Nanobody mutations against a CopG-like ribbon-helix-helix protein

The target is a CopG-like ribbon-helix-helix domain-containing protein from Cyanobacteriota.

Target sequence: MIKTATRENQVKLTVSVPPSLHVLLRSWALCEGRELTSVVLQCVELSIRQLKSNGSIPSAAIRNYETACDERLAIGGL

Starting nanobody, numbered sequentially rather than by an antibody scheme: QVQLQESGGGLVQAGGSLRLSCAASEHTFIIIAEGWFRQAPGKEREFVAAISYSGRVTYYADSVKGRFTISRDNAKRTQYLQMSSLKPEDTAVYYCAAKPIFASRRGSEDGLYWGQGTQVTVSS

All structures and binding effects here are computed predictions, not experimental measurements.

The first mutant combines A33S in CDR1 with S54D in CDR2, and predicted affinity falls sharply. In the starting design, A33 rests against target L73, while S54 touches target E66 and hydrogen-bonds to target D70. The mutant has no reliable modelled pose. Plausibly, aspartate is repelled by those acidic residues and serine suits the leucine less well. The starting design remains the current lead.

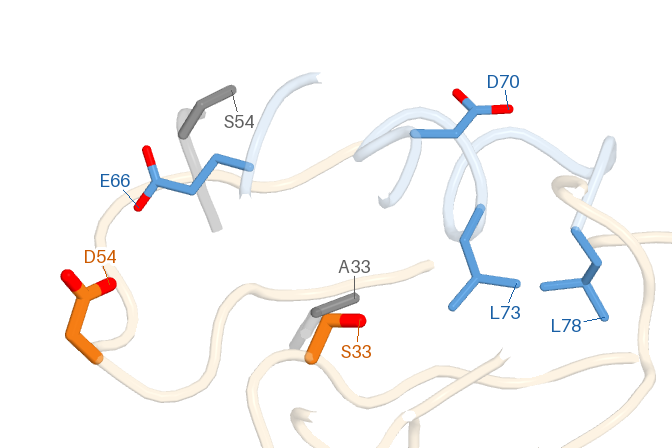
A33S and S54D near target E66, D70, L73 and L78, with old side chains gray, new ones orange and target residues blue. Only one of the repeated predictions is pictured each time, with dashes for its possible hydrogen bonds; a bond that most other predictions lack is treated as absent in the text.

With I31T and I32Q in CDR1 and Y59F in CDR2, the modelled interaction gets stronger. T31 preserves a backbone hydrogen bond to target Y65. Q32 keeps the contact with target C69 but leaves R72. Where Y59 only grazed target G77, F59 lies against L73, G76 and G77, perhaps because the ring suits this nonpolar patch without its hydroxyl. The contributions cannot be separated, and all three mutations enter the current lead.

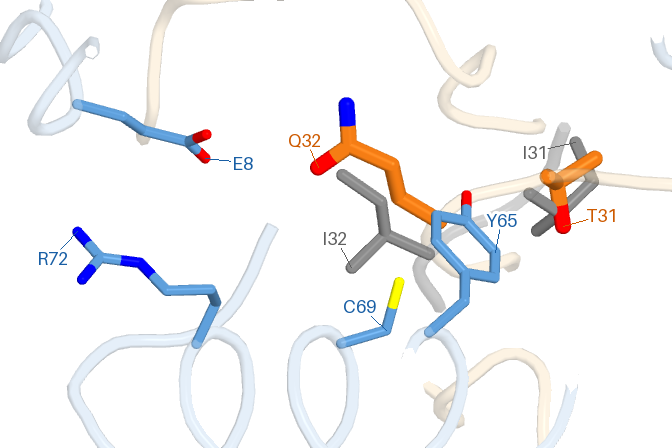
I32Q and I31T with target E8, Y65, C69 and R72.

Next come F102L, A103G and S104D in CDR3, and the predicted effect is positive. L102 meets target L41 and E45, as F102 did in the current lead, and may fit that helix surface more comfortably. G103 has no lasting contact, and D104 gives up a backbone hydrogen bond to target E8, only brushing R7. Elsewhere, binder T28 gains hydrogen bonds to target R49, which may help, while F59 loses L73 and G76. All three mutations are carried forward.

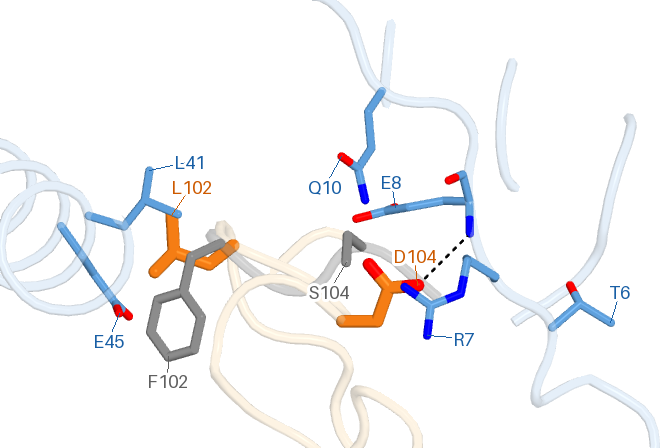
F102L and S104D with target R7, E8, Q10, L41 and E45.

Pairing Y53S in CDR2 with P100S in CDR3 brings a predicted gain. Y53 hydrogen-bonded to target K52 and lay against Y65 and E66, whereas S53 makes no steady contact. Position 100 only skims target E45 with either side chain. The contacts do not explain the gain, though removing a bulky ring or a rigid proline might let the loops settle better. This mutant becomes the current lead.

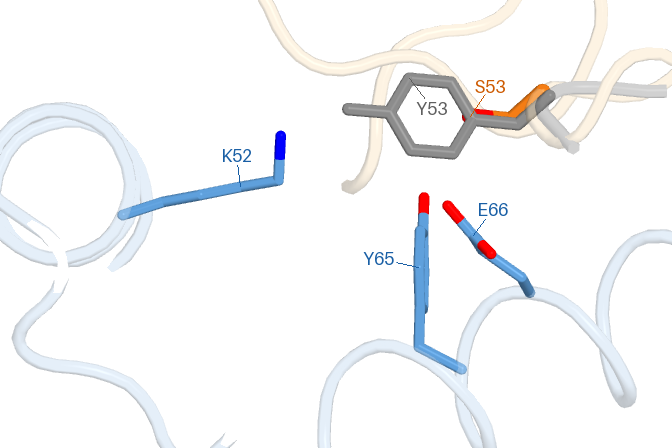
Y53S with target K52, Y65 and E66.

For F29G in CDR1, R56K in CDR2 and I101T in CDR3, the predicted loss is large. F29 makes only marginal contact in the current lead, as does G29. K56 loses arginine's salt bridge to target D70, so positive charge alone may not suffice. T101 gains a hydrogen bond to target Y65 but loses isoleucine's contact with E45. The pose shifts, and binder T28 and I30 lose contacts with target R49. None of these mutations is kept.

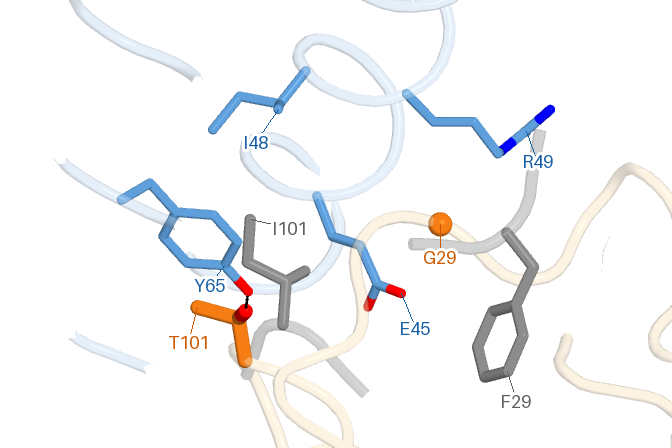
I101T and F29G with target E45, I48, R49 and Y65.

S52I in CDR2 and L102I in CDR3 together make the modelled interaction much weaker. Binder S52 hydrogen-bonds to target D70 and sits close to L73. Isoleucine lacks the hydroxyl and needs more room. At 102, it branches nearer the backbone than leucine, which could spoil the fit against target L41 and E45. These remain inferences, since the mutant cannot be placed with confidence, and the current lead stands.

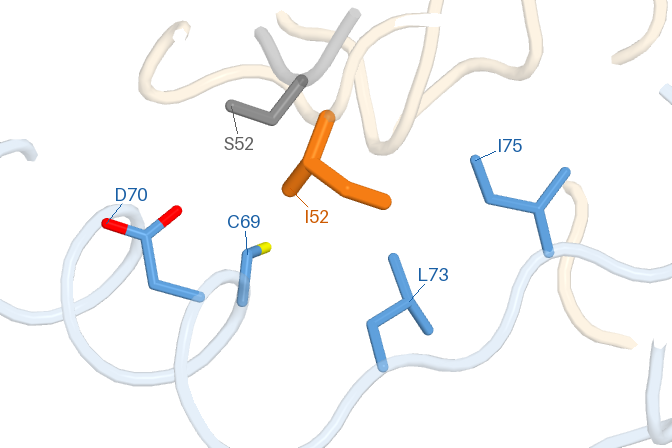
S52I with target C69, D70, L73 and I75.

The combination of F29L, S52N and R106P lowers predicted affinity steeply and is dropped. Again no dependable pose emerges. F29 has little contact to lose, and R106 in CDR3 has no steady contact, though proline could distort its loop. Asparagine can hydrogen-bond but is larger than serine, so position 52 may need a side chain that is small as well as polar beside target D70 and L73.

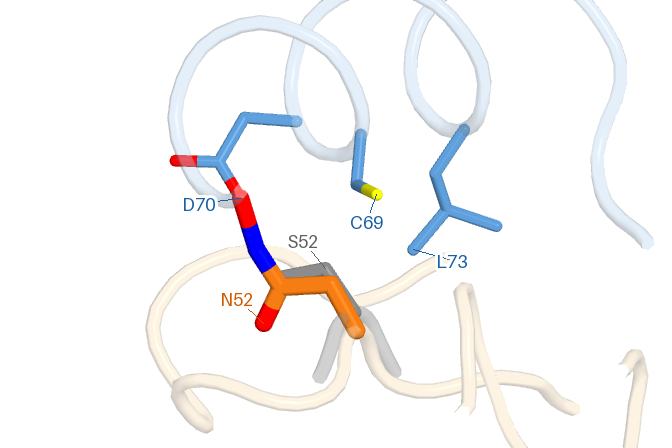
S52N with target C69, D70 and L73.

Another mutant carries Q32I, A33G and R106P, with a strongly negative predicted effect. I32 regains target R72 alongside C69, and P106 stays off the target. G33 lacks the methyl group that touched target L73, and binder V57 also loses L73 and A74. Poorer cover of this hydrophobic patch may explain the loss, despite a new salt bridge from binder R105 to target E45. The current lead is unchanged.

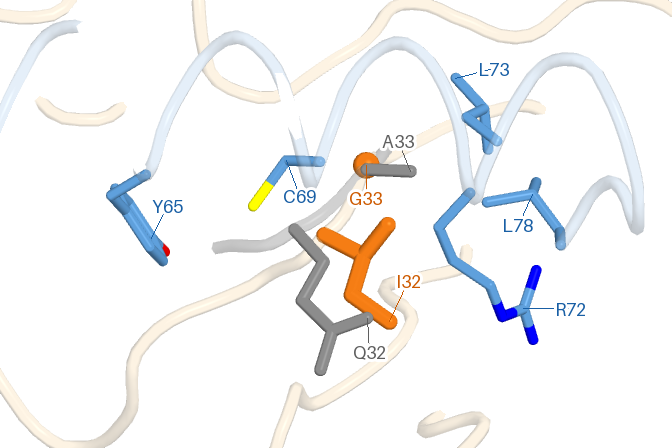
Q32I and A33G with target Y65, C69, R72, L73 and L78.

When I51V, R56I and L102G are combined, predicted affinity falls a long way. I51 in CDR2 scarcely reaches target L73, so the other changes look more consequential. Isoleucine cannot replace the salt bridge from R56 to target D70, and glycine removes the side chain covering target L41 and E45. With no trustworthy pose, neither explanation can be checked. The mutations are discarded.

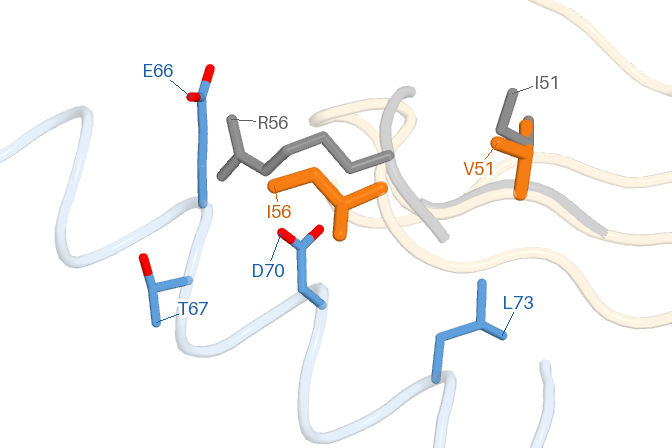
R56I and I51V, laid onto the earlier design's pose, with target E66, T67, D70 and L73.

T28N in CDR1 with R106K in CDR3 leaves predicted affinity about the same. Like threonine, N28 lies against target R49 and hydrogen-bonds to it, suggesting that either compact polar side chain will serve. K106 keeps arginine's charge and likewise has no lasting target contact. The current lead retains T28 and R106.

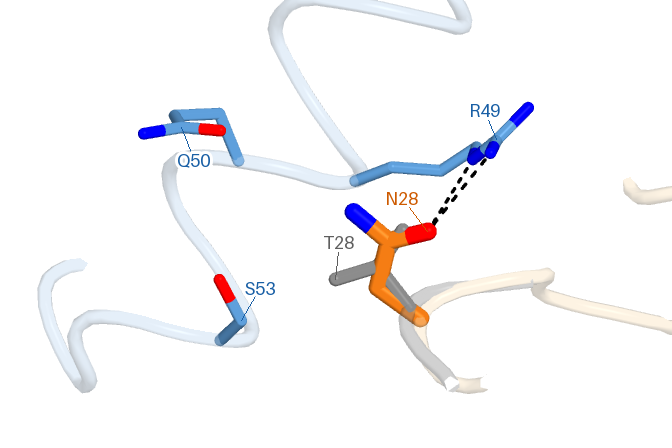
T28N with target R49, Q50 and S53.

Introducing F29W and R106W produces a large predicted loss. Neither tryptophan adds useful contact: W29 only skirts target E45 and R49, and W106 has no steady partner. Meanwhile, binder T28 loses target R49 and binder A33 loses target L73. The bulky rings may disturb the loops indirectly, and neither is adopted.

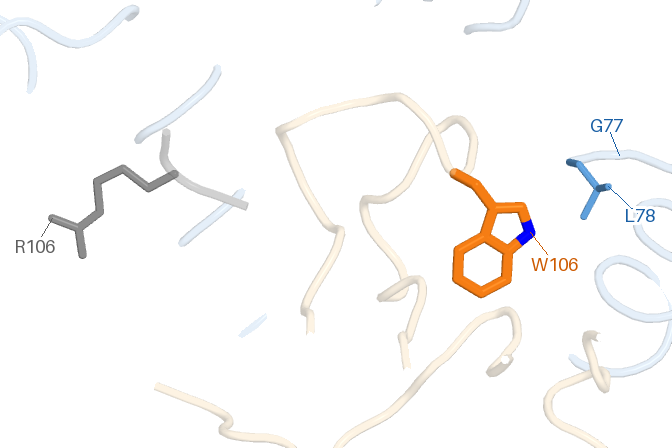
R106W, with the old binder laid onto the new pose, alongside target G77 and L78.

With E26D and T31S in CDR1 and I101F in CDR3, the modelled interaction weakens greatly. D26 keeps the salt bridge to target R49, and S31 keeps the backbone hydrogen bond to target Y65. F101 even adds target I48 to its contacts with E45 and Y65. These contacts do not account for the loss, a reminder that touching more residues need not mean fitting better. The current lead stays.

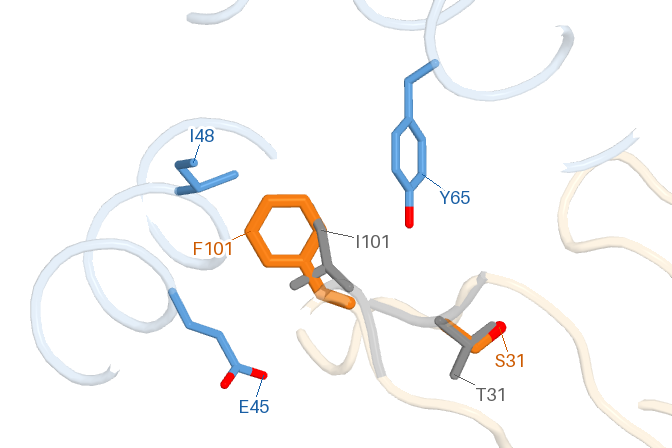
I101F and T31S with target E45, I48 and Y65.

The predicted effect of T28A, F59Y and I101V is strongly negative, and they are set aside. A28 cannot make the side-chain hydrogen bond to target R49 that threonine and asparagine offer, a plausible cost. V101 still meets target E45 and Y65, and Y59 touches target L73, G76 and G77, more than F59 does in the current lead. However, binder I30 loses target R49, and A33 loses target L73.

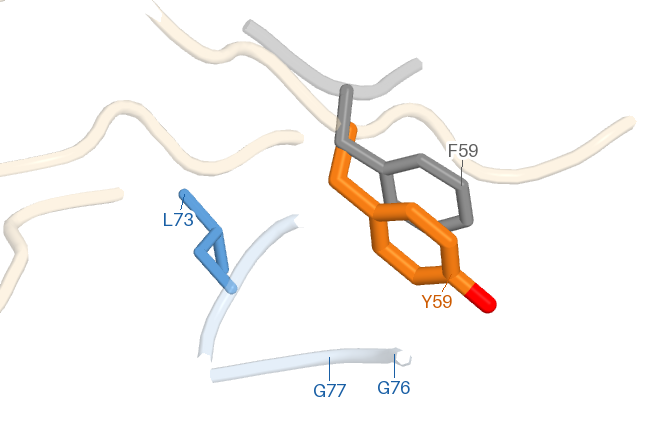
F59Y with target L73, G76 and G77.

Q32I returns alongside L102N, and predicted affinity drops markedly. I32 again contacts target C69 and R72. The polar N102 keeps target L41 but loses E45, whose side-chain carbons may suit leucine better. Target R49 also loses its salt bridge with binder E26 and its hydrogen bond with T28, and now has the like-charged binder R77 nearby. The current lead holds.

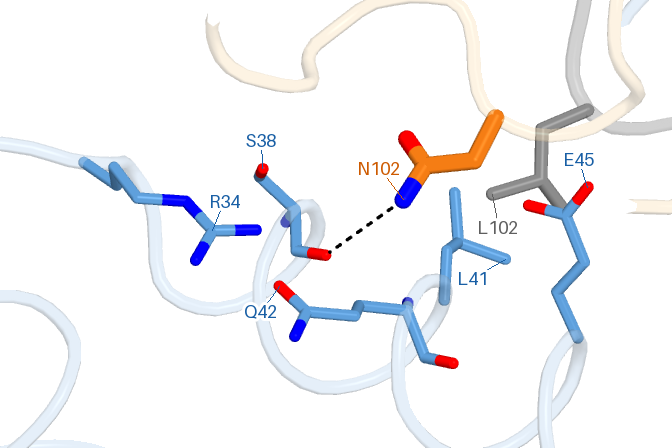
L102N with target R34, S38, L41, Q42 and E45.

Combining E34V in CDR1 with L102F gives a much weaker modelled interaction. Position 34 only grazes target L78 before and after. F102 meets target E45 and I48 but leaves L41, and neighbouring binder I101 loses E45. The ring may displace CDR3, although losing the charge at 34 could matter too. Neither mutation is retained.

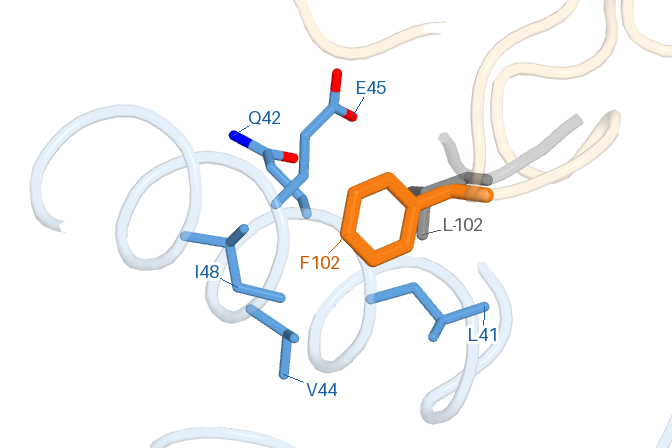
L102F with target L41, Q42, V44, E45 and I48.

E34K together with F59W causes a steep predicted loss, and the model finds no convincing pose. E34 and F59 only lightly touch target L78 and G77, respectively, so lost contacts explain little. Reversing the charge at 34 might unsettle the nanobody itself, or tryptophan might crowd the target's tail. The current lead keeps both residues.

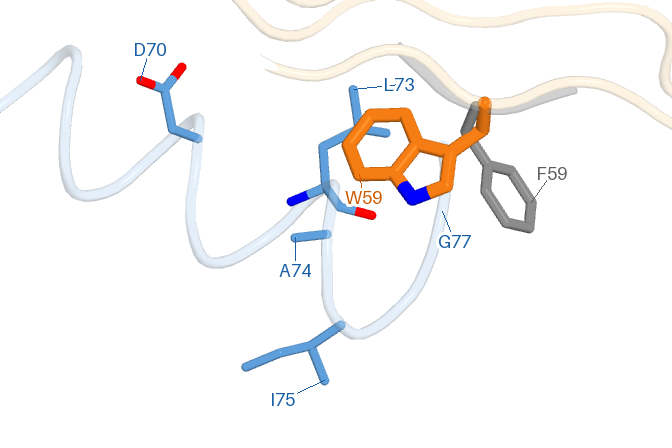
F59W, laid onto the earlier design's pose, with target D70, L73, A74, I75 and G77.

For E26T, I30L and R56G, predicted affinity falls substantially. T26 and G56 have no steady contacts, removing the salt bridges to target R49 and D70. L30 in CDR1 keeps target K52 and Y65 but loses I48 and R49, and binder T28 also lets go of R49. Weaker anchoring on both target helices is a likely explanation, and the mutations are not kept.

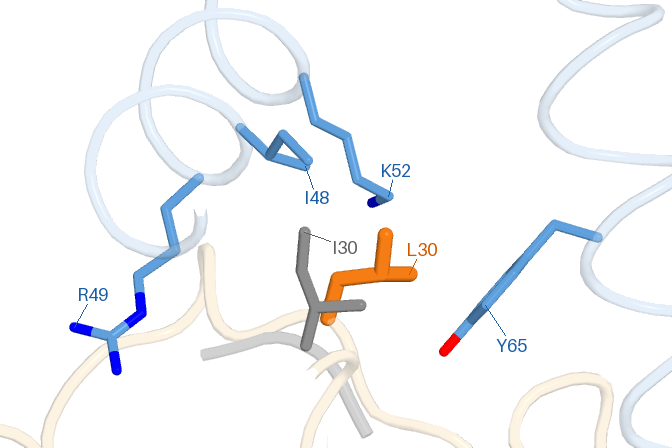
I30L with target I48, R49, K52 and Y65.

The best design overall is the fourth mutant, carrying I31T, I32Q, Y53S, Y59F, P100S, F102L, A103G and S104D. Its predicted affinity is far above the starting design's, and its interface is modelled with confidence.

Final sequence: QVQLQESGGGLVQAGGSLRLSCAASEHTFITQAEGWFRQAPGKEREFVAAISSSGRVTFYADSVKGRFTISRDNAKRTQYLQMSSLKPEDTAVYYCAAKSILGDRRGSEDGLYWGQGTQVTVSS

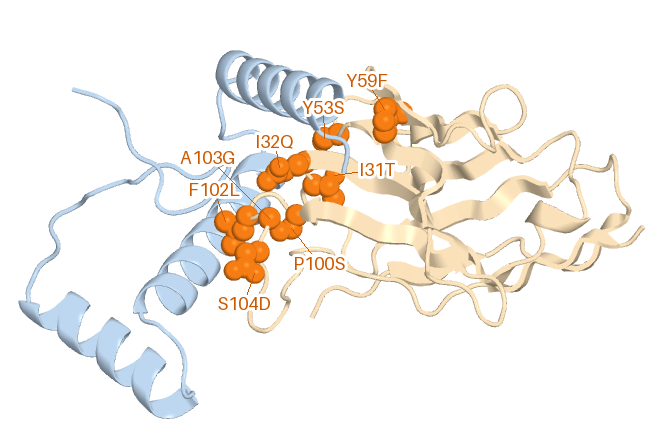
The final complex, with the target pale blue, the binder pale orange and side chains that differ from the start as orange spheres.

The predictions favor a binder that pairs polar anchors with closely fitted nonpolar side chains, although mutations were always tested in groups, so individual preferences are inferred. Target R49 takes an acidic partner at binder 26 and a compact hydrogen-bonding residue, threonine or asparagine, at 28. Target D70 takes small hydroxyl side chains at binder 52 and 54 and arginine at 56.

For packing, the predictions favor binder I30 against target I48, R49, K52 and Y65, I101 against E45 and Y65, and L102 against L41 and E45. Binder T31 holds target Y65 through a backbone hydrogen bond, and Q32 meets C69. Small nonpolar binder residues A33, A50 and V57 cover target L73, while framework F37 meets L78.

The predictions argue against enlarging binder position 52, placing an acid at 54, or replacing A33, R56, I101 or L102, even with similar residues. They also counsel caution at binder 29, 34 and 59, where direct contact is sparse but changes to the final design accompany large predicted losses. Extra contacts are not favored in themselves, especially when the hold on target R49, D70 or L73 loosens.